The target is an ADP-ribosylglycohydrolase family protein from an unclassified Dysgonomonas, and the sequence used here may be just one domain of it.

Target sequence: MASCVIITYIVHRHLANQVVLKSDILSIANEYNSRTTEYIELAYQNNINALALDEYGKIGYTLKTLSAALWAYNYSSDFYSGIRTIIEKGGDADTNGAVTGALLGLKFGLNSIPKSLIKNLVGNDILVNKINSFIALQ

The site is a broad, largely hydrophobic surface formed mostly by helices. The binder is a 66-residue minibinder with three helices.

Starting binder: DSAFAIIIAILKAIVEYRRRNGSDDERVRDALRTVLFGVIAFVAARSGGDPDETERALDSFIDRLQ

The predicted pose of the binder on its target:
Amino acid sequence: MASCVIITYIVHRHLANQVVLKSDILSIANEYNSRTTEYIELAYQNNINALALDEYGKIGYTLKTLSAALWAYNYSSDFYSGIRTIIEKGGDADTNGAVTGALLGLKFGLNSIPKSLIKNLVGNDILVNKINSFIALQ
Amino acid sequence: DSAFAIIIAILKAIVEYRRRNGSDDERVRDALRTVLFGVIAFVAARSGGDPDETERALDSFIDRLQ
């Protein structure tokens, strides 16, 4: 719940060409609970280890995934290095990486995604056609 | 799965933004395309470029949005 509301705020600010503000995210987080606020604060510290993504008993926790993606949004220099950094910290790397990929794709744009990653896939045309067909229906 | 819920929330937020602004905004369509390619690039990086695994992931995201 909190993670979806916060991520929706980020997307709308980005699409409106407006800066994502920590104070706005904290205001949203404070309407939920102190735990949400704590994860947001961690996402704004330039120390990924503070996120403790592999912490026992909290792997797969939605707030950790949000904090990982938001951290990468805040501190990554490019799409690929941001993704690699999140994956390398373990935990629920599949979940964290997928959400981070979505958010960094939004932040850095299509041209920032390594074209070799996409072009070297067998079936590249199939993937592109599926995405374009989906976009056309929206 | 909570990852899919957040990604779907991102995609729905983009669609809702376009609907509210009442136009065929190329920026909004580019954002949808970019988010989907960002997710697919991550899946490809993790799978070592396995096309079947990457396609199944894309299908799963598209199906979850239907």
């Amino acid at each position: 719940m909190a993670s979806c509301v916060i991520i929706t705020y980020i997307v709308h600010r980005h699409l409106a060409n407006q800066v994502v503000l920590k104070s706005d995210i904290l205001s949203i987080a404070n309407e939920y609970n102190s735990r949400t606020t704590e994860y947001i604060e961690l996402a704004y510290q330039n120390n990924i280890n503070a996120l403790a993504l592999d912490e026992y008993g909290k792997i797969g926790y939605t707030l950790k995934t949000l904090s990982a993606a938001l951290w990468a949004y805040n501190y990554s220099s490019d799409f690929y290095s941001g993704i690699r950094t999140i994956i390398e910290k373990g935990g629920d790397a599949d979940t964290n990486g997928a959400v981070t990929g979505a958010l960094l794709g939004l932040k850095f744009g299509l041209n920032s995604i390594p074209k070799s990653l996409i072009k070297n896939l067998v079936g590249n045309d199939i993937l592109v056609n599926k995405i374009n067909s989906f976009i056309a229906l929206q | 799965d909570s990852a899919f819920a957040i990604i779907i929330a991102i995609l729905k937020a983009i669609v809702e933004y376009r609907r509210r602004n009442g136009s065929d905004d190329e920026r909004v369509r580019d954002a949808l395309r970019t988010v989907l390619f960002g997710v697919i690039a991550f899946v490809a990086a993790r799978s070592g470029g396995d096309p079947d695994e990457t396609e199944r992931a894309l299908d799963s995201f598209i199906d979850r949005l239907q």

Binder helix 1 lies along target I7, V11, L15 and V99. Helix 2 runs past target A102, L106, L110 and I131, and helix 3 meets target L127, K130 and F134. All structures and binding outcomes here come from computation, and none is a measurement.

## Mutant 1

With A3->L and G49->M together, the binder is predicted to bind more weakly than the start. In helix 1, L3 meets target T95 just as alanine does, so its added bulk finds no new partner. M49 reaches from a loop to target N120, while binder I6 loses target T62. Either swap could be responsible, and neither is kept.

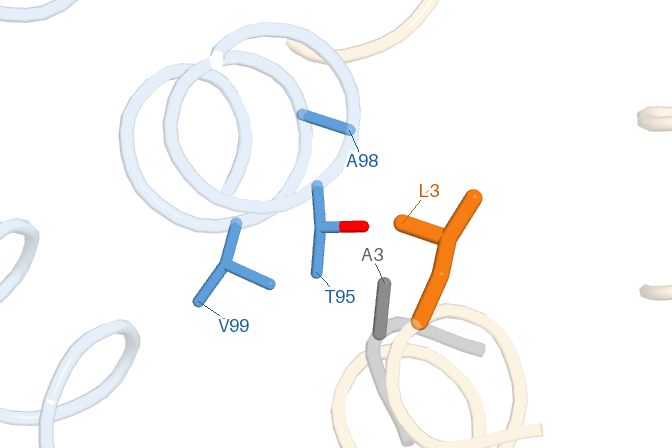
A3->L near target T95, A98 and V99, with the old side chain gray, the new one orange and target residues blue. Each close-up shows one of several predicted models, with close polar atoms joined by dashes; the text goes by what most predictions agree on, which may be fewer bonds.

## Mutant 2

D1->E with I7->L leaves predicted affinity about level. At the binder's N terminus, E1 only grazes target T62. In helix 1, L7 covers the same target A98 and V99 as isoleucine, a similarly sized hydrophobe. The start remains the best design so far.

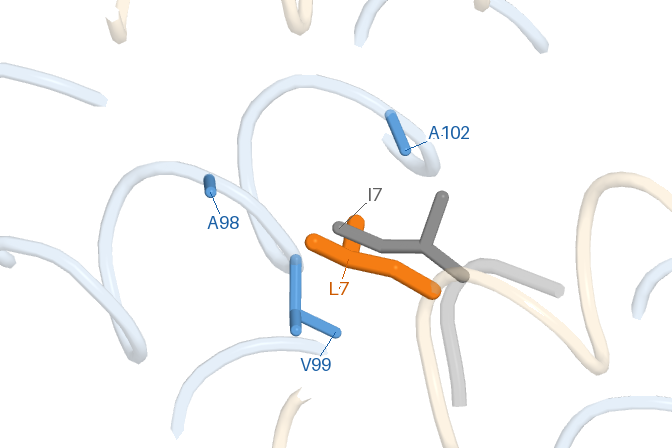
I7->L beside target A98, V99 and A102.

## Mutant 3

A31->R comes out ahead in the prediction. This helix 2 alanine hardly reaches target L15 and L106. Arginine lies against both, extends to target G109 and hydrogen-bonds to the backbone of target L106. It probably suits the spot because its long aliphatic stem can cover leucines while its tip donates to a backbone carbonyl. This becomes the best design so far.

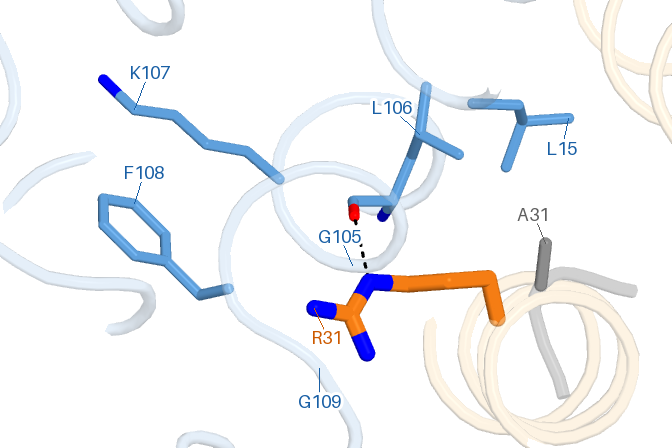
A31->R among target L15, L106 and G109.

## Mutant 4

R46->A makes little difference to predicted binding. Arginine, late in binder helix 2, forms a salt bridge with target D94, which alanine can only brush. The bridge seems to add little, perhaps because pairing the charges hardly repays their lost hydration. R46 stays.

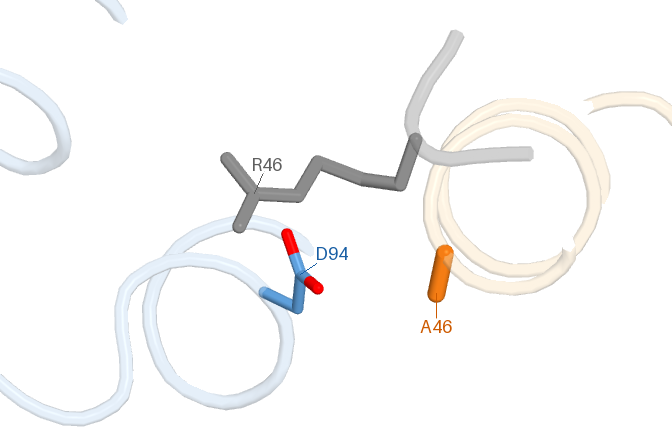
R46->A opposite target D94.

## Mutant 5

Predicted affinity falls with Y17->E. The helix 1 tyrosine rests against target L15 and A16 and hydrogen-bonds to the L15 backbone. Glutamate still touches L15 and bonds to target H12 instead, but gives up A16, and binder A13 loses its backbone bond to H12. A charged group is probably a poor substitute for a ring over this nonpolar patch. Y17 is retained.

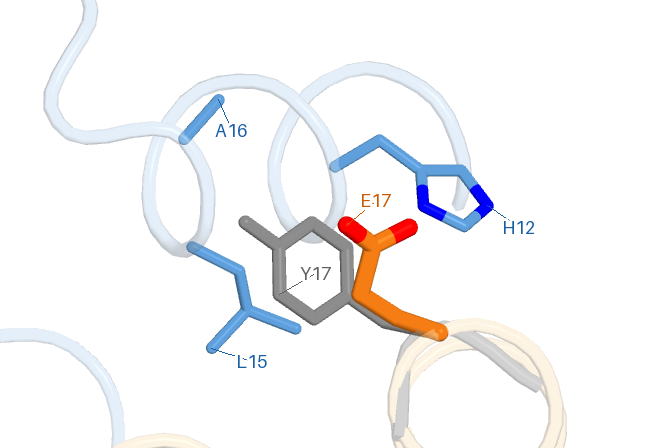
Y17->E near target H12, L15 and A16.

## Mutant 6

For V28->S and A44->V, both in helix 2, the predicted effect is negative. Serine largely gives up valine's contact with target L15, while V44 sits more fully against target L121 than alanine does. Uncovering L15 is a plausible cost, but the pair cannot separate that from the extra bulk at binder position 44. Both swaps are dropped.

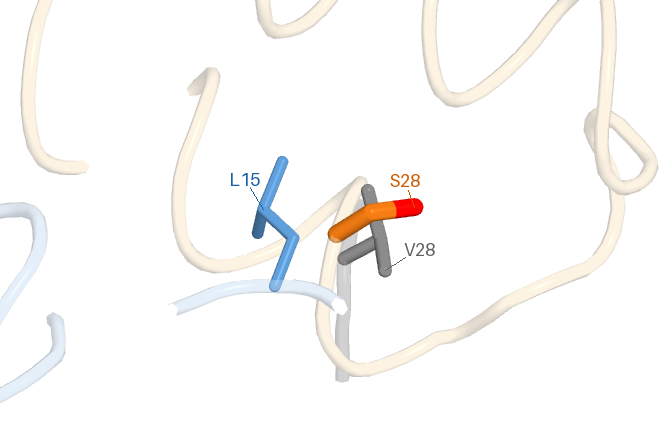
V28->S next to target L15.

## Mutant 7

The S2->V mutant is predicted to bind more tightly. At the start of helix 1, serine touches only target T62, whereas valine also reaches target T65 and T95. Threonines carry methyl groups, so a compact hydrophobe plausibly nestles well among them. Elsewhere, binder I10 gains target A102, and binder I40 shifts from target L121 to L127 and I131. The best design so far now carries V2 and R31.

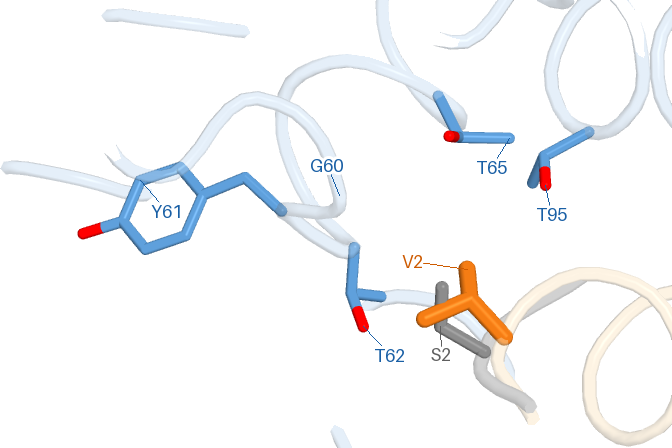
S2->V among target T62, T65 and T95.

## Mutant 8

D30->Q sends predicted affinity sharply down. The helix 2 aspartate hydrogen-bonds to the backbone of target L110, while glutamine holds no lasting contact. Binder I10, I14 and V15 also lose target A102, L106 and F134, respectively. A short carboxylate may be just what this backbone bond needs, with the longer, neutral amide unable to stand in. D30 stays.

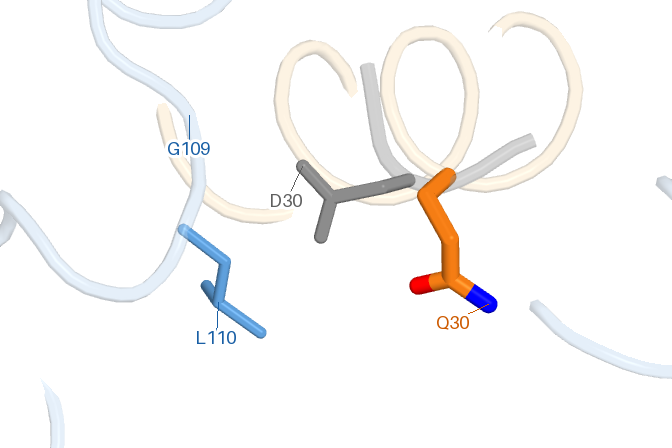
D30->Q beside target G109 and L110.

## Mutant 9

F42->N with L65->I comes out behind in the prediction. N42 in helix 2 still meets target A98, and I65 in helix 3 still meets target F134, though binder I40 moves from target L127 and I131 back to L121. Replacing a ring with a small polar amide could weaken burial, but the contacts do not single out either swap. Neither is carried forward.

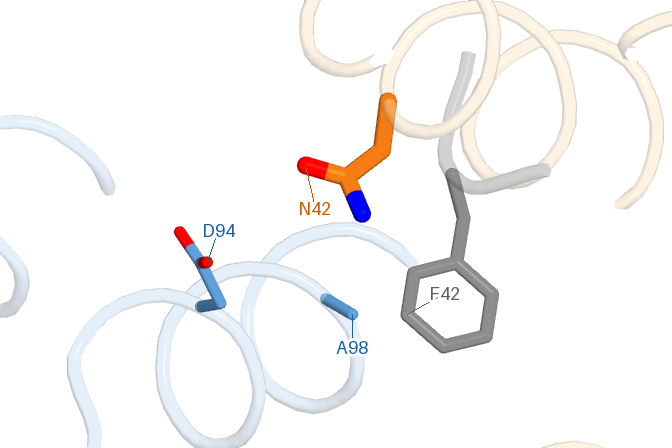
F42->N near target D94 and A98.

## Mutant 10

A13->L is predicted to bind far more weakly. Both side chains face target T8 and V11 from helix 1. With leucine, contacts disappear further along that helix: binder V2 loses target T65, binder I6 loses target S3, and binder I7 loses target V99. The likely reading is that space is tight and leucine props the helix away from the target. Alanine is kept.

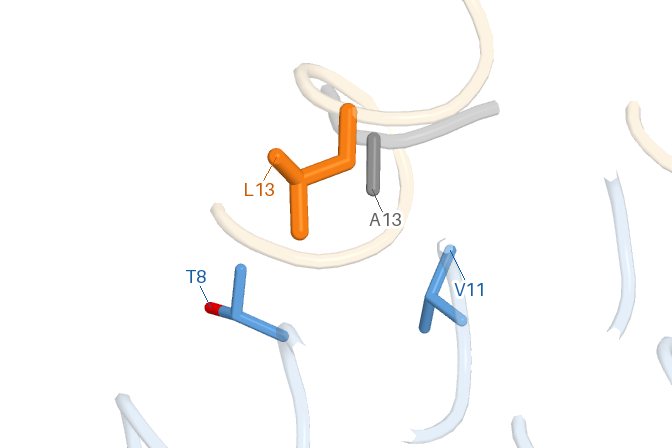
A13->L against target T8 and V11.

## Mutant 11

The predicted effect of V2->I and F37->Y is negative. Binder I2 picks up target G60 and Y61 but lets go of T65. In helix 2, Y37 keeps target L110 and I131 and trades V122 for L121. The isoleucine may fit less neatly among the threonines, or the tyrosine hydroxyl may be unwelcome among hydrophobes. The best design so far is unchanged.

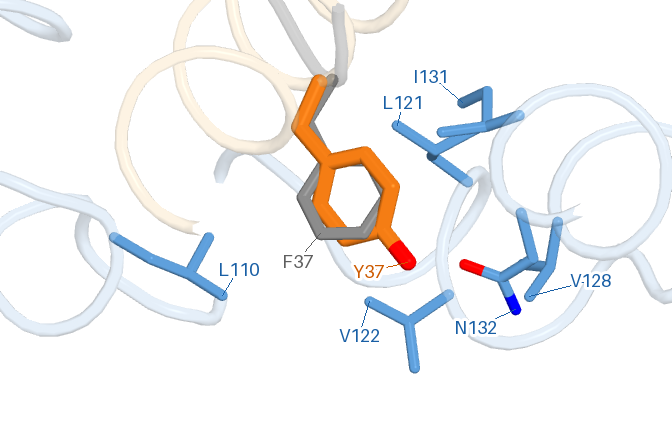
F37->Y among target L110, L121, V122 and I131.

## Mutant 12

With T54->L, predicted affinity falls steeply. The helix 3 threonine only skims target L127, and leucine makes fuller contact with it. Farther off, however, binder V2, I14 and V15 lose target T65, L106 and F134, respectively. The local contact does not explain the drop, though the larger side chain may alter how the bundle sits. T54 remains.

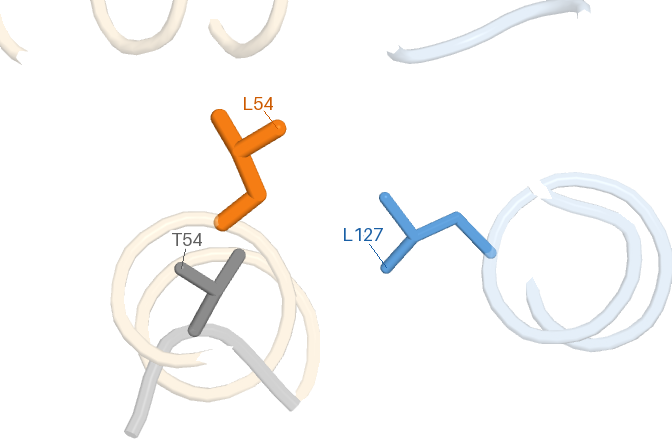
T54->L beside target L127.

## Mutant 13

T34->I comes out far behind in the prediction. From helix 2, both residues touch target G105, G109 and L110, but only threonine hydrogen-bonds to the L110 backbone. Binder D30 loses its bond to that backbone too. Isoleucine preserves the branched shape without the hydroxyl, so it may both crowd the glycines and leave a polar backbone group unpaired. The swap is set aside.

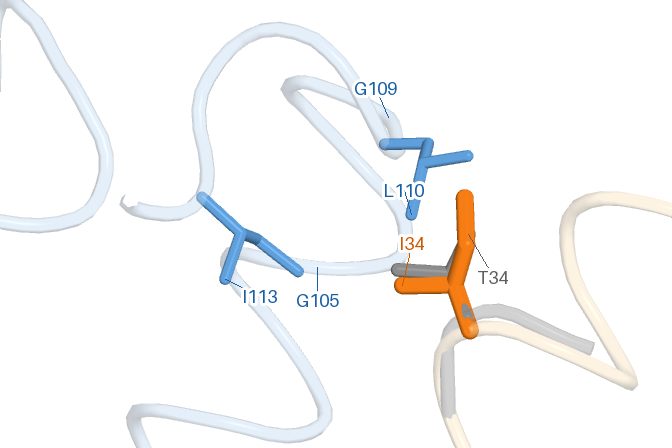
T34->I against target G105, G109 and L110.

## Mutant 14

Combining R18->Y with F37->L gives weaker predicted binding. In helix 1, tyrosine replaces arginine's hydrogen bond to the backbone of target I135 with a contact to target L15. Binder L37 keeps target L110 but loses V122 and I131. Both positions give something up, so this pair alone cannot assign the cost. It is not adopted.

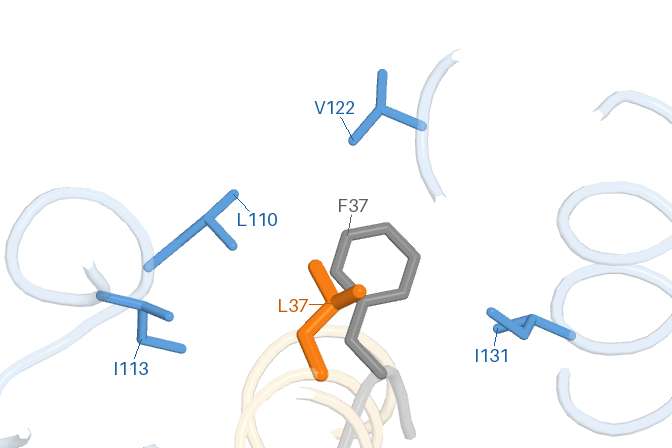
F37->L near target L110, V122 and I131.

## Mutant 15

Predicted affinity rises with R33->Q and F37->L. In helix 2, Q33 preserves arginine's hydrogen bond to target N132 and its contact with target I135, using a shorter, neutral side chain. L37 gives up target L110 but this time holds V122 and I131, and binder L58 regains target I131.

Neither swap is tested alone, so the credit belongs to the pair. The contrast with mutant 14 suggests that the loss there involves R18->Y, or that L37 depends on Q33. Both swaps join the best design so far.

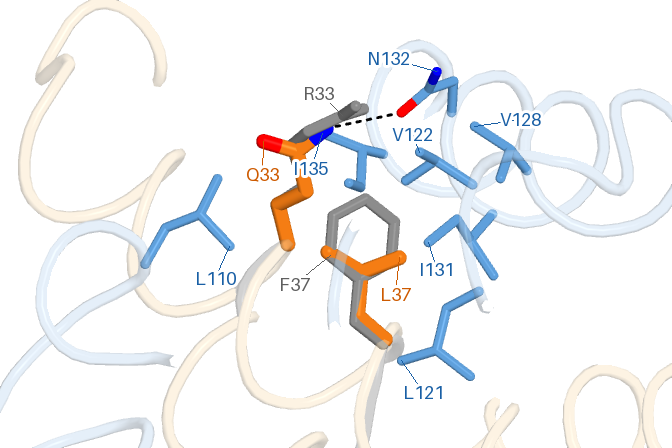
F37->L and R33->Q near target V122, I131, N132 and I135.

## Mutant 16

L37->E has a strongly negative predicted effect. Binder L37 sits against target V122 and I131. With glutamate, the prediction settles on no reliable binding arrangement, so new contacts cannot be described. Burying a carboxylate among these hydrophobes is the probable problem, and leucine stays.

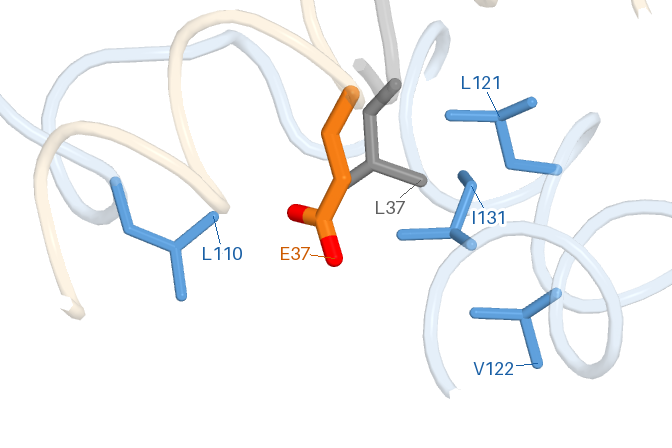
L37->E among target L110, L121, V122 and I131.

## Mutant 17

P51->A is essentially neutral in the prediction. At this stage, neither proline nor alanine at this helix 3 position keeps a persistent contact with the target, which fits the lack of change. P51 is retained.

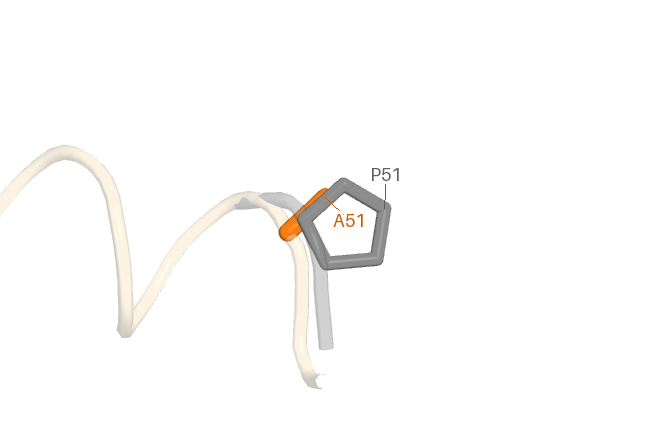
P51->A, with no target residue close enough to be drawn.

## Mutant 18

T34->A lowers predicted affinity. Alanine stays against target G105, G109 and L110 but cannot make the hydrogen bond to the L110 backbone. Binder I10 and I14 lose target A102 and L106, as they do with T34->I. Both replacements lack the hydroxyl, which suggests that it matters, and the larger penalty for isoleucine may reflect added crowding. T34 stays.

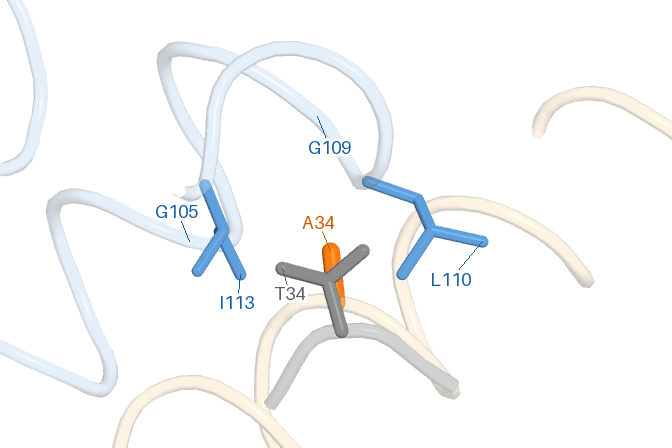
T34->A beside target G105, G109 and L110.

## The final design

The overall best is mutant 15, carrying S2->V, A31->R, R33->Q and F37->L. It is predicted to bind far more tightly than the start, and its interface is modelled with confidence.

Final binder: DVAFAIIIAILKAIVEYRRRNGSDDERVRDRLQTVLLGVIAFVAARSGGDPDETERALDSFIDRLQ

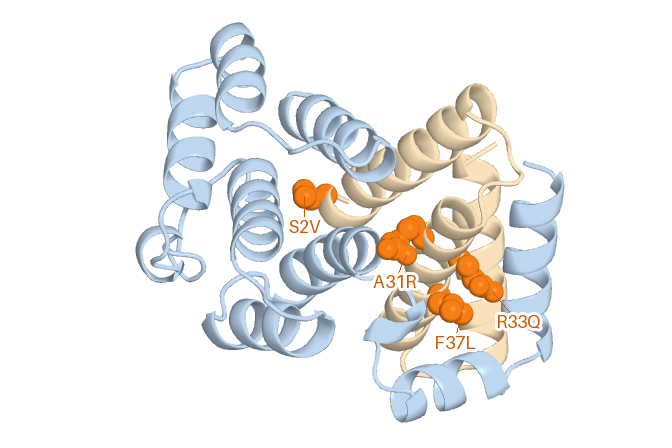
The final complex, with the target pale blue, the binder pale orange and side chains that differ from the start as orange spheres.

## What this target wants

The predictions favor a hydrophobic binding face with closely matched side-chain sizes. On binder helix 1, that means valine at 2 among target T62, T65 and T95, a small residue at 13 against target T8 and V11, and tyrosine at 17 over target L15 and A16. On helix 2, they favor a hydrophobe at 37 facing target V122 and I131, best as leucine paired with Q33 bonding to target N132. Binder I6, I10, I14, V35, L36, L58 and I62 supply further modelled packing but are never varied.

The favored polar contacts cluster on the target backbone from L106 to L110. Binder D30 and T34 offer short hydrogen-bonding side chains to target L110, while R31 combines a long nonpolar stem with a bond to target L106. Binder P51 and the salt bridge from R46 to target D94 appear to matter little.

The predictions argue against negative charge at binder positions 17 and 37, leucine's bulk at 13 and 54, and any swap that breaks the bonds to the target L110 backbone.